The target was a bacterial SHOCT domain-containing protein with this sequence: MKHIFPIILLFLVGSCSTTTTHVGSVEKTENGHEYSIKETKTGFIVAGHYNEYQFVRNSKNGFIGCMRVINNAAREHAESMNKEIELPKWDEIEIIDHGRDIISAIMNVNCKHEYKFVNKQKGVVEKLTELKSLYDSGALTEQEYELSKKKLLSE

The starting design was a 91-residue minibinder: PSEGDKPVLFMVHAEKKEGESYSEGLKRILKGIEKLRELKREGKISYMEIVSVRLAPDEIIIETVVLAVDVEEVKKVVKENGMFLFRLSQQ

Predicted starting complex, target first:
Amino acid sequence: MKHIFPIILLFLVGSCSTTTTHVGSVEKTENGHEYSIKETKTGFIVAGHYNEYQFVRNSKNGFIGCMRVINNAAREHAESMNKEIELPKWDEIEIIDHGRDIISAIMNVNCKHEYKFVNKQKGVVEKLTELKSLYDSGALTEQEYELSKKKLLSE
Amino acid sequence: PSEGDKPVLFMVHAEKKEGESYSEGLKRILKGIEKLRELKREGKISYMEIVSVRLAPDEIIIETVVLAVDVEEVKKVVKENGMFLFRLSQQ
Repeated sequence: MKHIFPIILLFLVGSCSTTTTHVGSVEKTENGHEYSIKETKTGFIVAGHYNEYQFVRNSKNGFIGCMRVINNAAREHAESMNKEIELPKWDEIEIIDHGRDIISAIMNVNCKHEYKFVNKQKGVVEKLTELKSLYDSGALTEQEYELSKKKLLSE
Repeated sequence: PSEGDKPVLFMVHAEKKEGESYSEGLKRILKGIEKLRELKREGKISYMEIVSVRLAPDEIIIETVVLAVDVEEVKKVVKENGMFLFRLSQQ
């Protein structure tokens, strides 16, 4: 054992701080879970903290809960930027640490992922060109053109 | 920066499925763990340790930490044996 197990166990068990993994300003979900976001050149990183009561220990449930926290935050963030992102598979999200407090039975999980923007603008440019052609030919009113343009740009 | 051939630390979570008998679940899980041990003997896993075992009348949960050298082969074994794979941070 090349010290990986003791380091991992200590890291997973001894991590009582829920904020050591944050990448920016901490935000809270309606359920009281936490996340933070850091912009990158090709997307953004979301780090999250999830907790739940577990009468019986189940690390998988905690991991999935944390993954949902950061995926939801990432989806909202990308939508606010009018961008598309690729959502990760479960084995692609990084579990920073996790542990269940034996007294409270609360499972705590910290997780992180860097989301990349997906290039979707190819179809939008072509669609906007077609829309403009329809407007210039008189096939659309100005109101129809502006509404359709706004809708295409909001995708 | 990440390097594409760097070993990856995973948690392999195995559990008895709904509708699966206890003996069927235990057999499937132990087979999956043995296939992971074969990968370790082949050098495709450099480190492997079972870190949690829960055996109750209607529940089987076995969690194993693996350091995967051949990540795709580990993913294949985990999927083929109905287990789950989660990436753990490395320090």

The site on the target comprised a loop (V56 to N58), a helix carrying S59, K60, F63, I64 and M67, a helical stretch from W90 to E92, and a strand from E94 to H98. In the starting design, binder R87 and S89 made backbone hydrogen bonds with target I95, while binder F86 lay against target K60, F63, I64, M67 and W90. Salt bridges joined binder E15 to target K60 and binder K75 to target D91.

All structures and binding outcomes described here were computed, and none was measured. Each round applied one or more swaps to the parent sequence, the best design up to that point, and was judged against it.

## Round 1: M11Y

M11, on the binder's first strand, rested against target F63. With tyrosine in its place, predicted affinity increased, and M11Y entered the parent sequence. Y11 kept the F63 contact, reached target H98 and hydrogen-bonded to target S59, which lost its bond to binder E63. The tyrosine probably suited this partly polar surface by offering both a ring for packing and a hydroxyl for bonding.

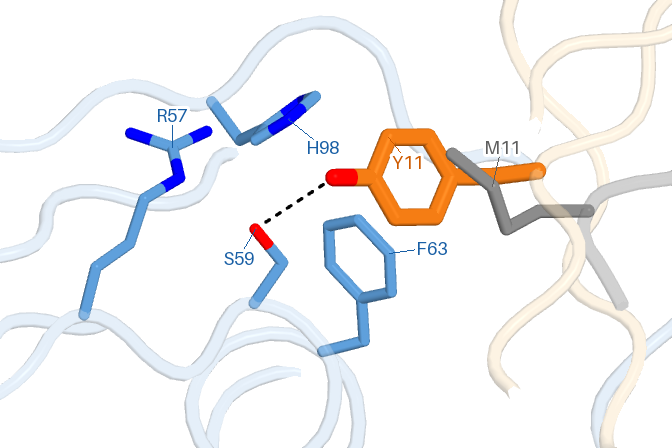
M11Y beside target R57, S59, F63 and H98, with the old side chain in gray, the new one in orange and target residues in blue. Each close-up shows one of several predicted models, with close polar atoms joined by dashes; the description keeps to bonds found in a majority of the models.

## Round 2: R87V

R87, on the binder's fourth strand, was bonded to target I95 through its backbone. The valine variant was predicted to bind more weakly and was dropped. V87 retained the backbone bond and touched target D91, but binder L85 lost its contact with that residue. Although valine generally favors strands, the swap removed a positive charge near target D91, E92 and E94, which may have mattered more.

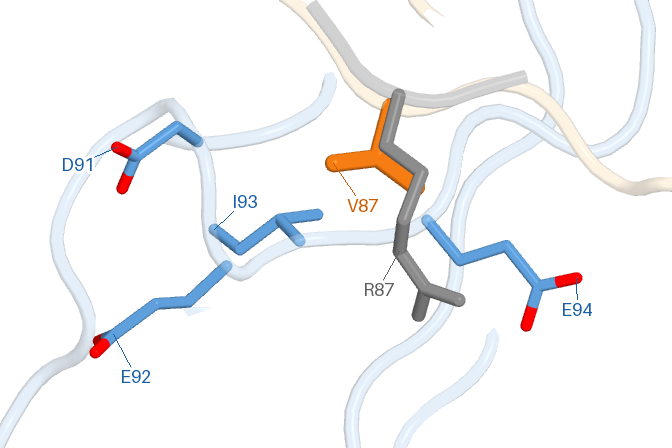
R87V with target D91, E92, I93 and E94.

## Round 3: E63Y/S89A

Binder E63, on the third strand, only grazed target S59 and K60. Binder S89, in the terminal loop, hydrogen-bonded to target E94, lay against E94 and I96, and shared a backbone bond with I95. By the model, E63Y/S89A was less likely to bind, so neither swap was kept.

Y63 met target S59, and binder K75 gained packing against target D91. A89 held on to I95 and I96 but no longer engaged E94. Loss of the serine hydroxyl was a plausible cause, though its effect could not be separated from that of the added tyrosine.

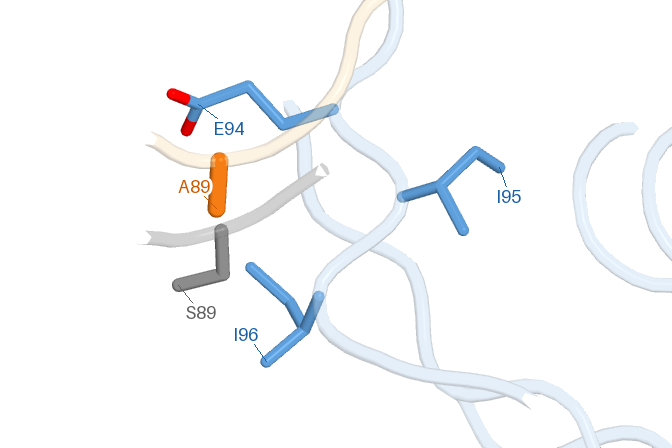
S89A with target E94, I95 and I96.

## Round 4: V65T

V65, on the binder's third strand, had no persistent contact with the target. Swapping it for threonine left predicted affinity about the same, and the parent sequence stood. T65 was likewise unengaged, so the added hydroxyl apparently found no partner across the interface.

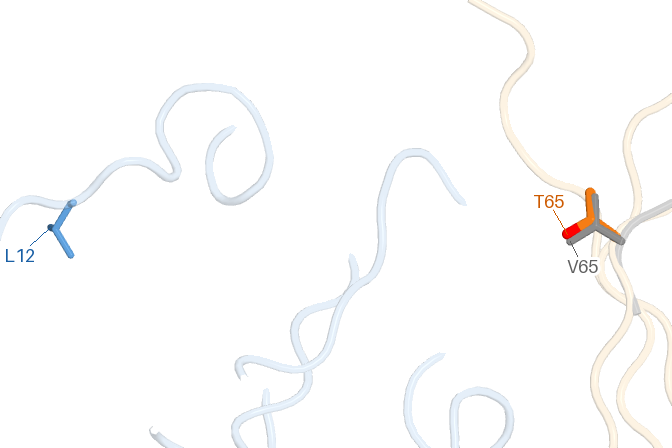
V65T with target L12.

## Round 5: K75I

K75, on the binder's second helix, formed the salt bridge to target D91. Predicted affinity decreased when it became isoleucine, and the lysine was retained. I75 made only glancing contact with D91. The likely cost was the lost charge pair, which a shorter, nonpolar side chain could not replace.

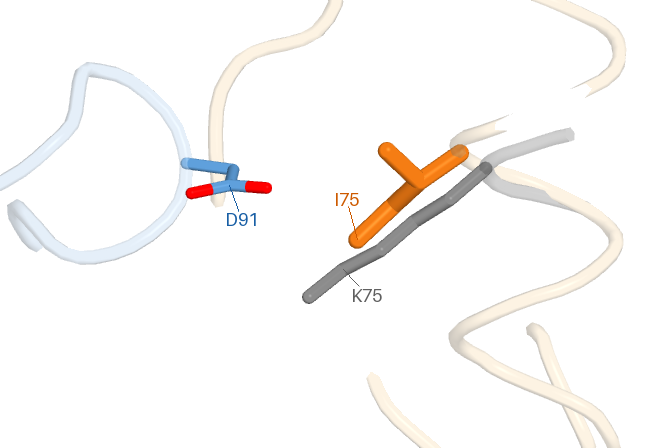
K75I with target D91.

## Round 6: L88P

Binder L88, on the fourth strand, lay against target I95. The proline variant was far less likely to bind, by the model, and was discarded. It could not be placed reliably on the target, so its contacts were unknown. Proline lacks an amide hydrogen and restricts the backbone, and it may have disturbed the pairing made by neighboring R87 and S89 as well as removing the leucine's packing.

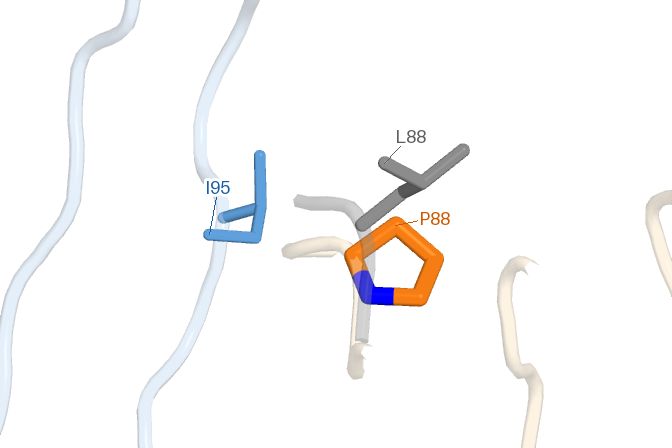
L88P with target I95.

## Round 7: E49D

E49 sat on the binder's second strand without a lasting partner on the target. Shortening it to aspartate made little difference to predicted binding, and the swap was not adopted. D49 also stayed out of the interface. Binder R87 gained a hydrogen bond to the backbone of target E92, but this brought no evident benefit.

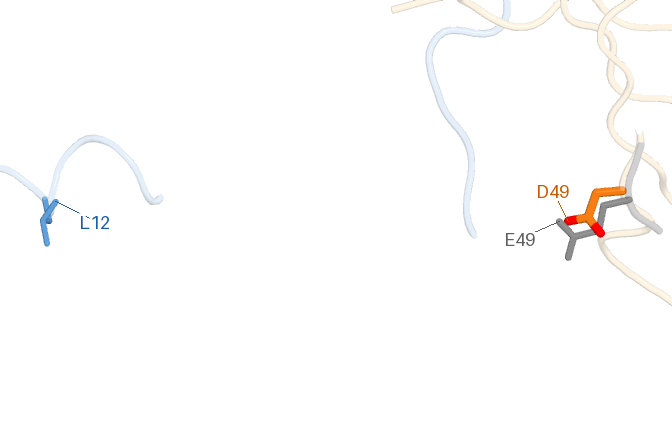
E49D with target L12.

## Round 8: R87K

Binder R87, with its backbone bond to target I95, was next swapped for lysine. Predicted affinity held roughly steady, and arginine stayed in the parent sequence. K87 preserved the same bond. Since valine had preserved it too and fared worse, the comparison suggested that a long, positive side chain suited this acidic part of the target, even without a direct salt bridge.

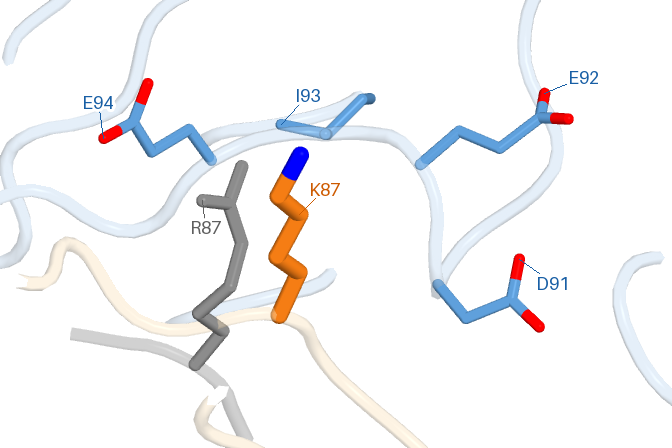
R87K with target D91, E92, I93 and E94.

## Round 9: V65W/S89Y

Large aromatic residues replaced binder V65, which had no stable target contact, and binder S89, which engaged target E94, I95 and I96. The resulting design was predicted to bind more weakly and was set aside.

W65 gained no regular contact. Y89 kept the backbone bond to I95 and the packing against I96, but lost E94. Both variants lacking S89 had thus given up E94, hinting that a small hydroxyl-bearing residue fitted best. Each carried a second swap, however, and here the bulky tryptophan could also have strained the binder's fold.

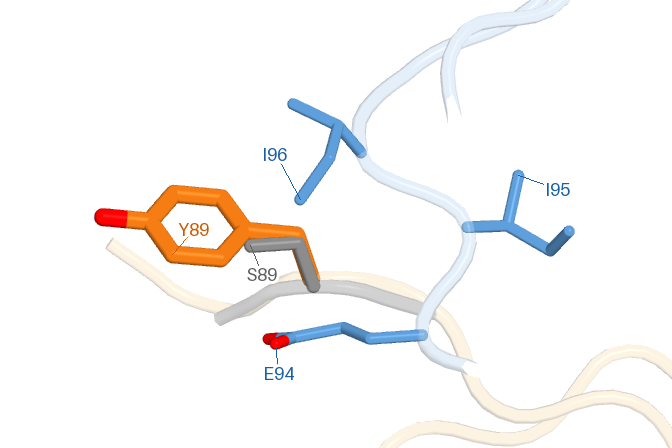
S89Y with target E94, I95 and I96.

## Round 10: E49L

This swap made binder E49, which lay outside the interface, hydrophobic. The variant was about as likely to bind as the parent sequence, by the model, and was not taken forward. L49 did not settle against the target either, which probably explained why the position tolerated both aspartate and leucine.

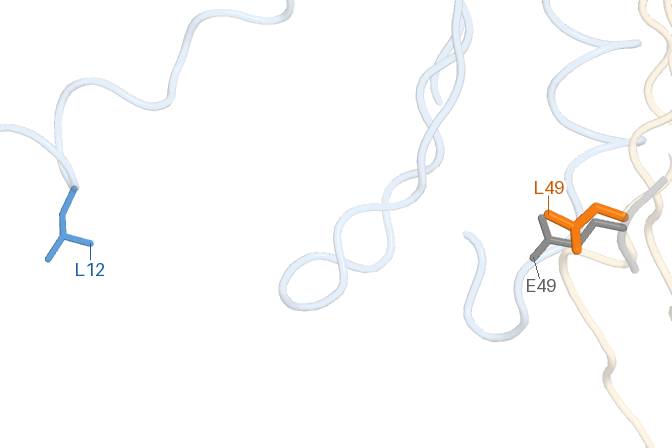
E49L with target L12.

## Round 11: L88W

Tryptophan replaced binder L88, the fourth-strand residue resting on target I95. Predicted affinity decreased sharply, and leucine was kept. No dependable bound arrangement emerged from which to read contacts. Unlike proline, tryptophan is compatible with a strand backbone, so its bulk was the more likely problem. Together, the two swaps suggested that the position needed both a regular backbone and a side chain of about leucine's size.

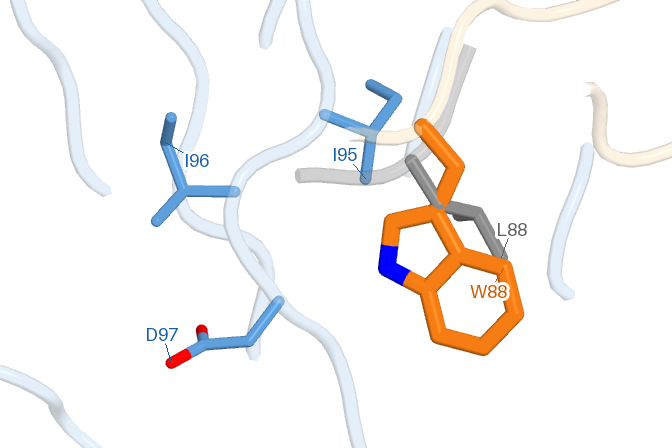
L88W with target I95, I96 and D97.

## Round 12: R54Q

R54, on the binder's second strand, touched V56 in the target's loop. With glutamine there, the design was predicted to bind more tightly, and R54Q joined M11Y in the parent sequence. Q54 lay against target R57 instead of V56. A neutral, polar side chain may have relieved repulsion between the two arginines and allowed a better fit to the loop.

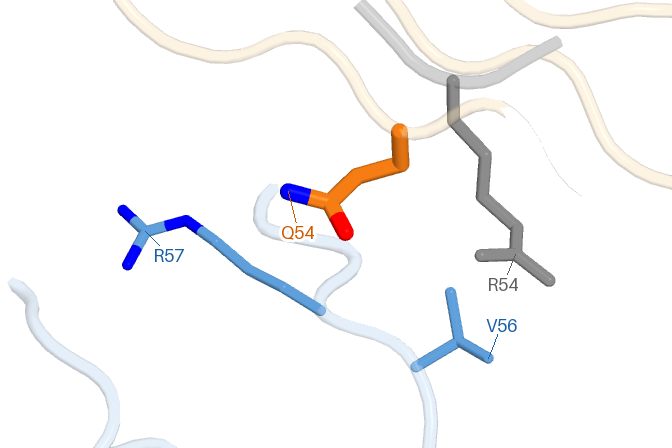
R54Q with target V56 and R57.

## Round 13: F10Y/F84Y

Binder F10, on the first strand, just brushed target D91, while binder F84, on the fourth, sat against target K60 and W90. Converting both to tyrosine produced no clear change in predicted affinity, and the phenylalanines remained. Each tyrosine reproduced the contacts of the residue it replaced, suggesting that the ring supplied the packing at position 84 and that the hydroxyls added little.

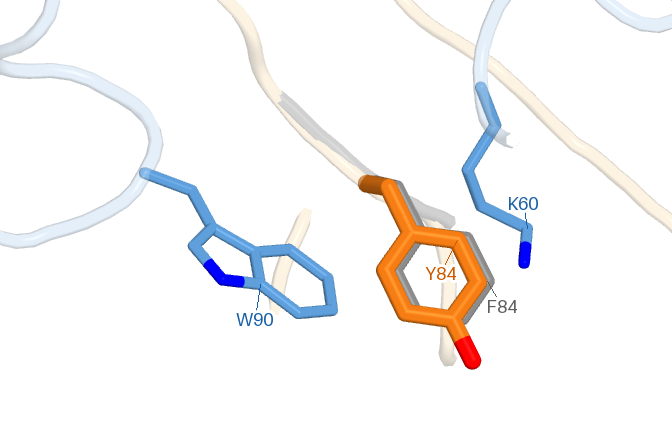
F84Y with target K60 and W90.

## Round 14: P1N/E63D

P1, at the binder's N terminus, had no sustained target contact. Binder E63 by now formed a salt bridge with target R57 and hydrogen bonds to the side chain and backbone of target S59. Predicted affinity increased with P1N/E63D, and both swaps passed into the parent sequence.

N1 remained unengaged, and the shorter D63 gave up those polar interactions and only skimmed S59. The contacts therefore did not explain the gain, and neither swap was tested alone.

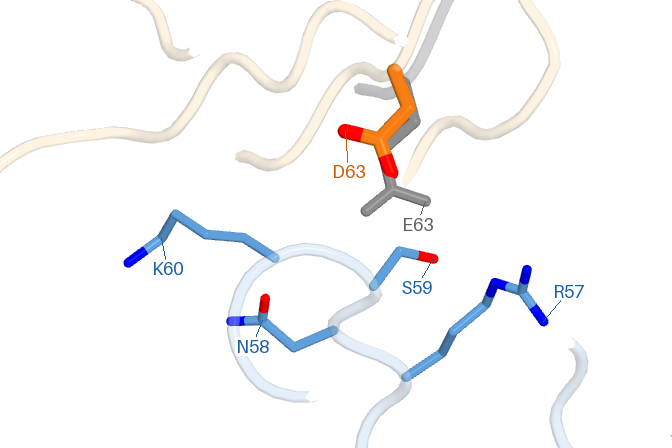
E63D with target R57, N58, S59 and K60.

## Round 15: S21A

S21 occupied a binder loop away from the target. Alanine there left modelled binding essentially unchanged, and the swap was not retained. A21 was also clear of the interface, so the removed hydroxyl presumably had little part in recognition.

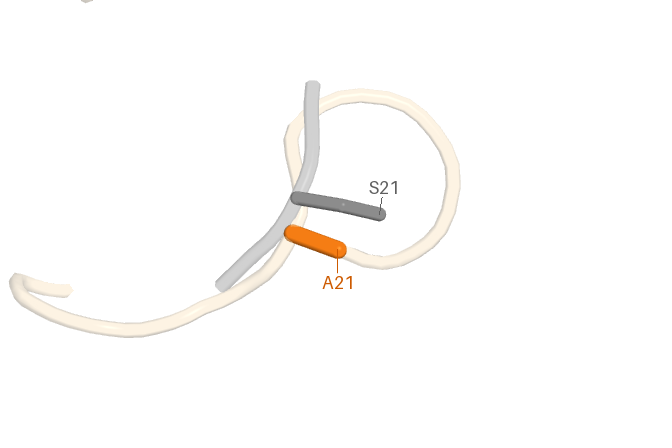
S21A, with no target residue near enough to be drawn.

## Round 16: S23A

S23, in the binder's first helix, also lay apart from the target. The alanine variant was predicted to bind about as tightly as the parent sequence, which stayed as it was. A23 picked up no target contact, and any benefit from alanine's preference for helices was not apparent.

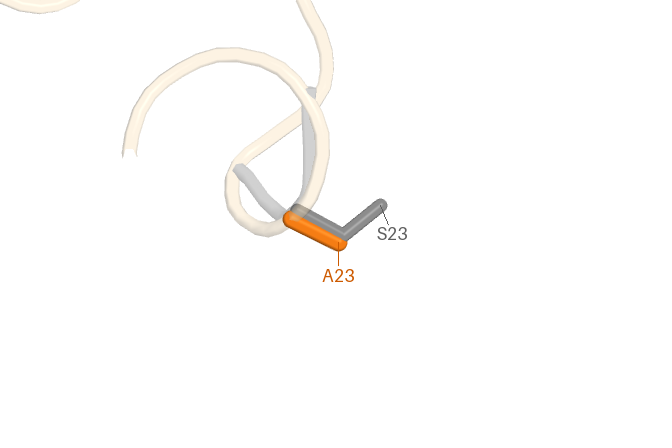
S23A, with the old binder superimposed on the new pose and no target residue close enough to show.

## The final design

The best design carried P1N/M11Y/R54Q/E63D: NSEGDKPVLFYVHAEKKEGESYSEGLKRILKGIEKLRELKREGKISYMEIVSVQLAPDEIIIDTVVLAVDVEEVKKVVKENGMFLFRLSQQ

By the model, it was far more likely to bind than the starting design, and its interface was predicted with confidence. It retained the original backbone pairing and the salt bridges from E15 and K75. Binder Q54 also hydrogen-bonded to the backbone of target R57, and binder R87 rested against target E94.

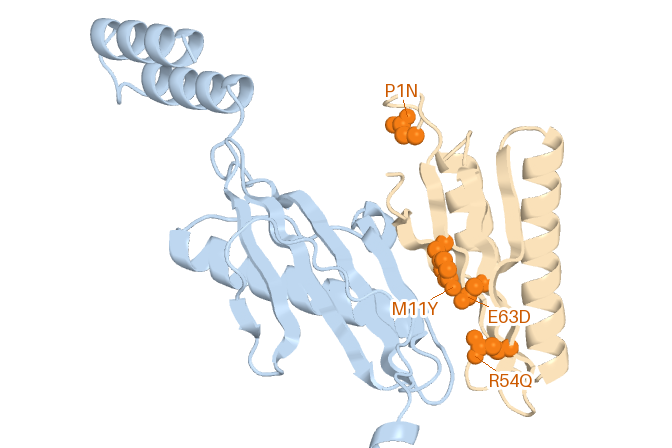
The whole final complex, with the target in pale blue, the binder in pale orange and the side chains that differ from the start as orange spheres.

## What the predictions favored

The predictions favored a binder whose fourth strand and adjoining loop paired with the backbone of target I95. Leucine at binder position 88 was the most sensitive residue tested. Position 87 accepted arginine or lysine, and serine appeared preferable at 89, where it bonded to target E94, although that evidence came from paired swaps. Either phenylalanine or tyrosine served at 84. Binder F86 covered the target's hydrophobic patch, L85 met target D91, and H13 and E15 engaged target K60, but these positions were never varied.

Around this core, the model preferred tyrosine at binder position 11 to span target S59, F63 and H98, neutral glutamine at 54 beside target R57, and lysine at 75 opposite target D91. Aspartate at 63 was favored in combination with asparagine at 1, while the single swaps at 21, 23, 49 and 65 mattered little. The predictions argued most strongly against proline or tryptophan at 88, and also against trading the positive side chains at 75 and 87 for branched hydrophobic ones beside the target's acidic residues.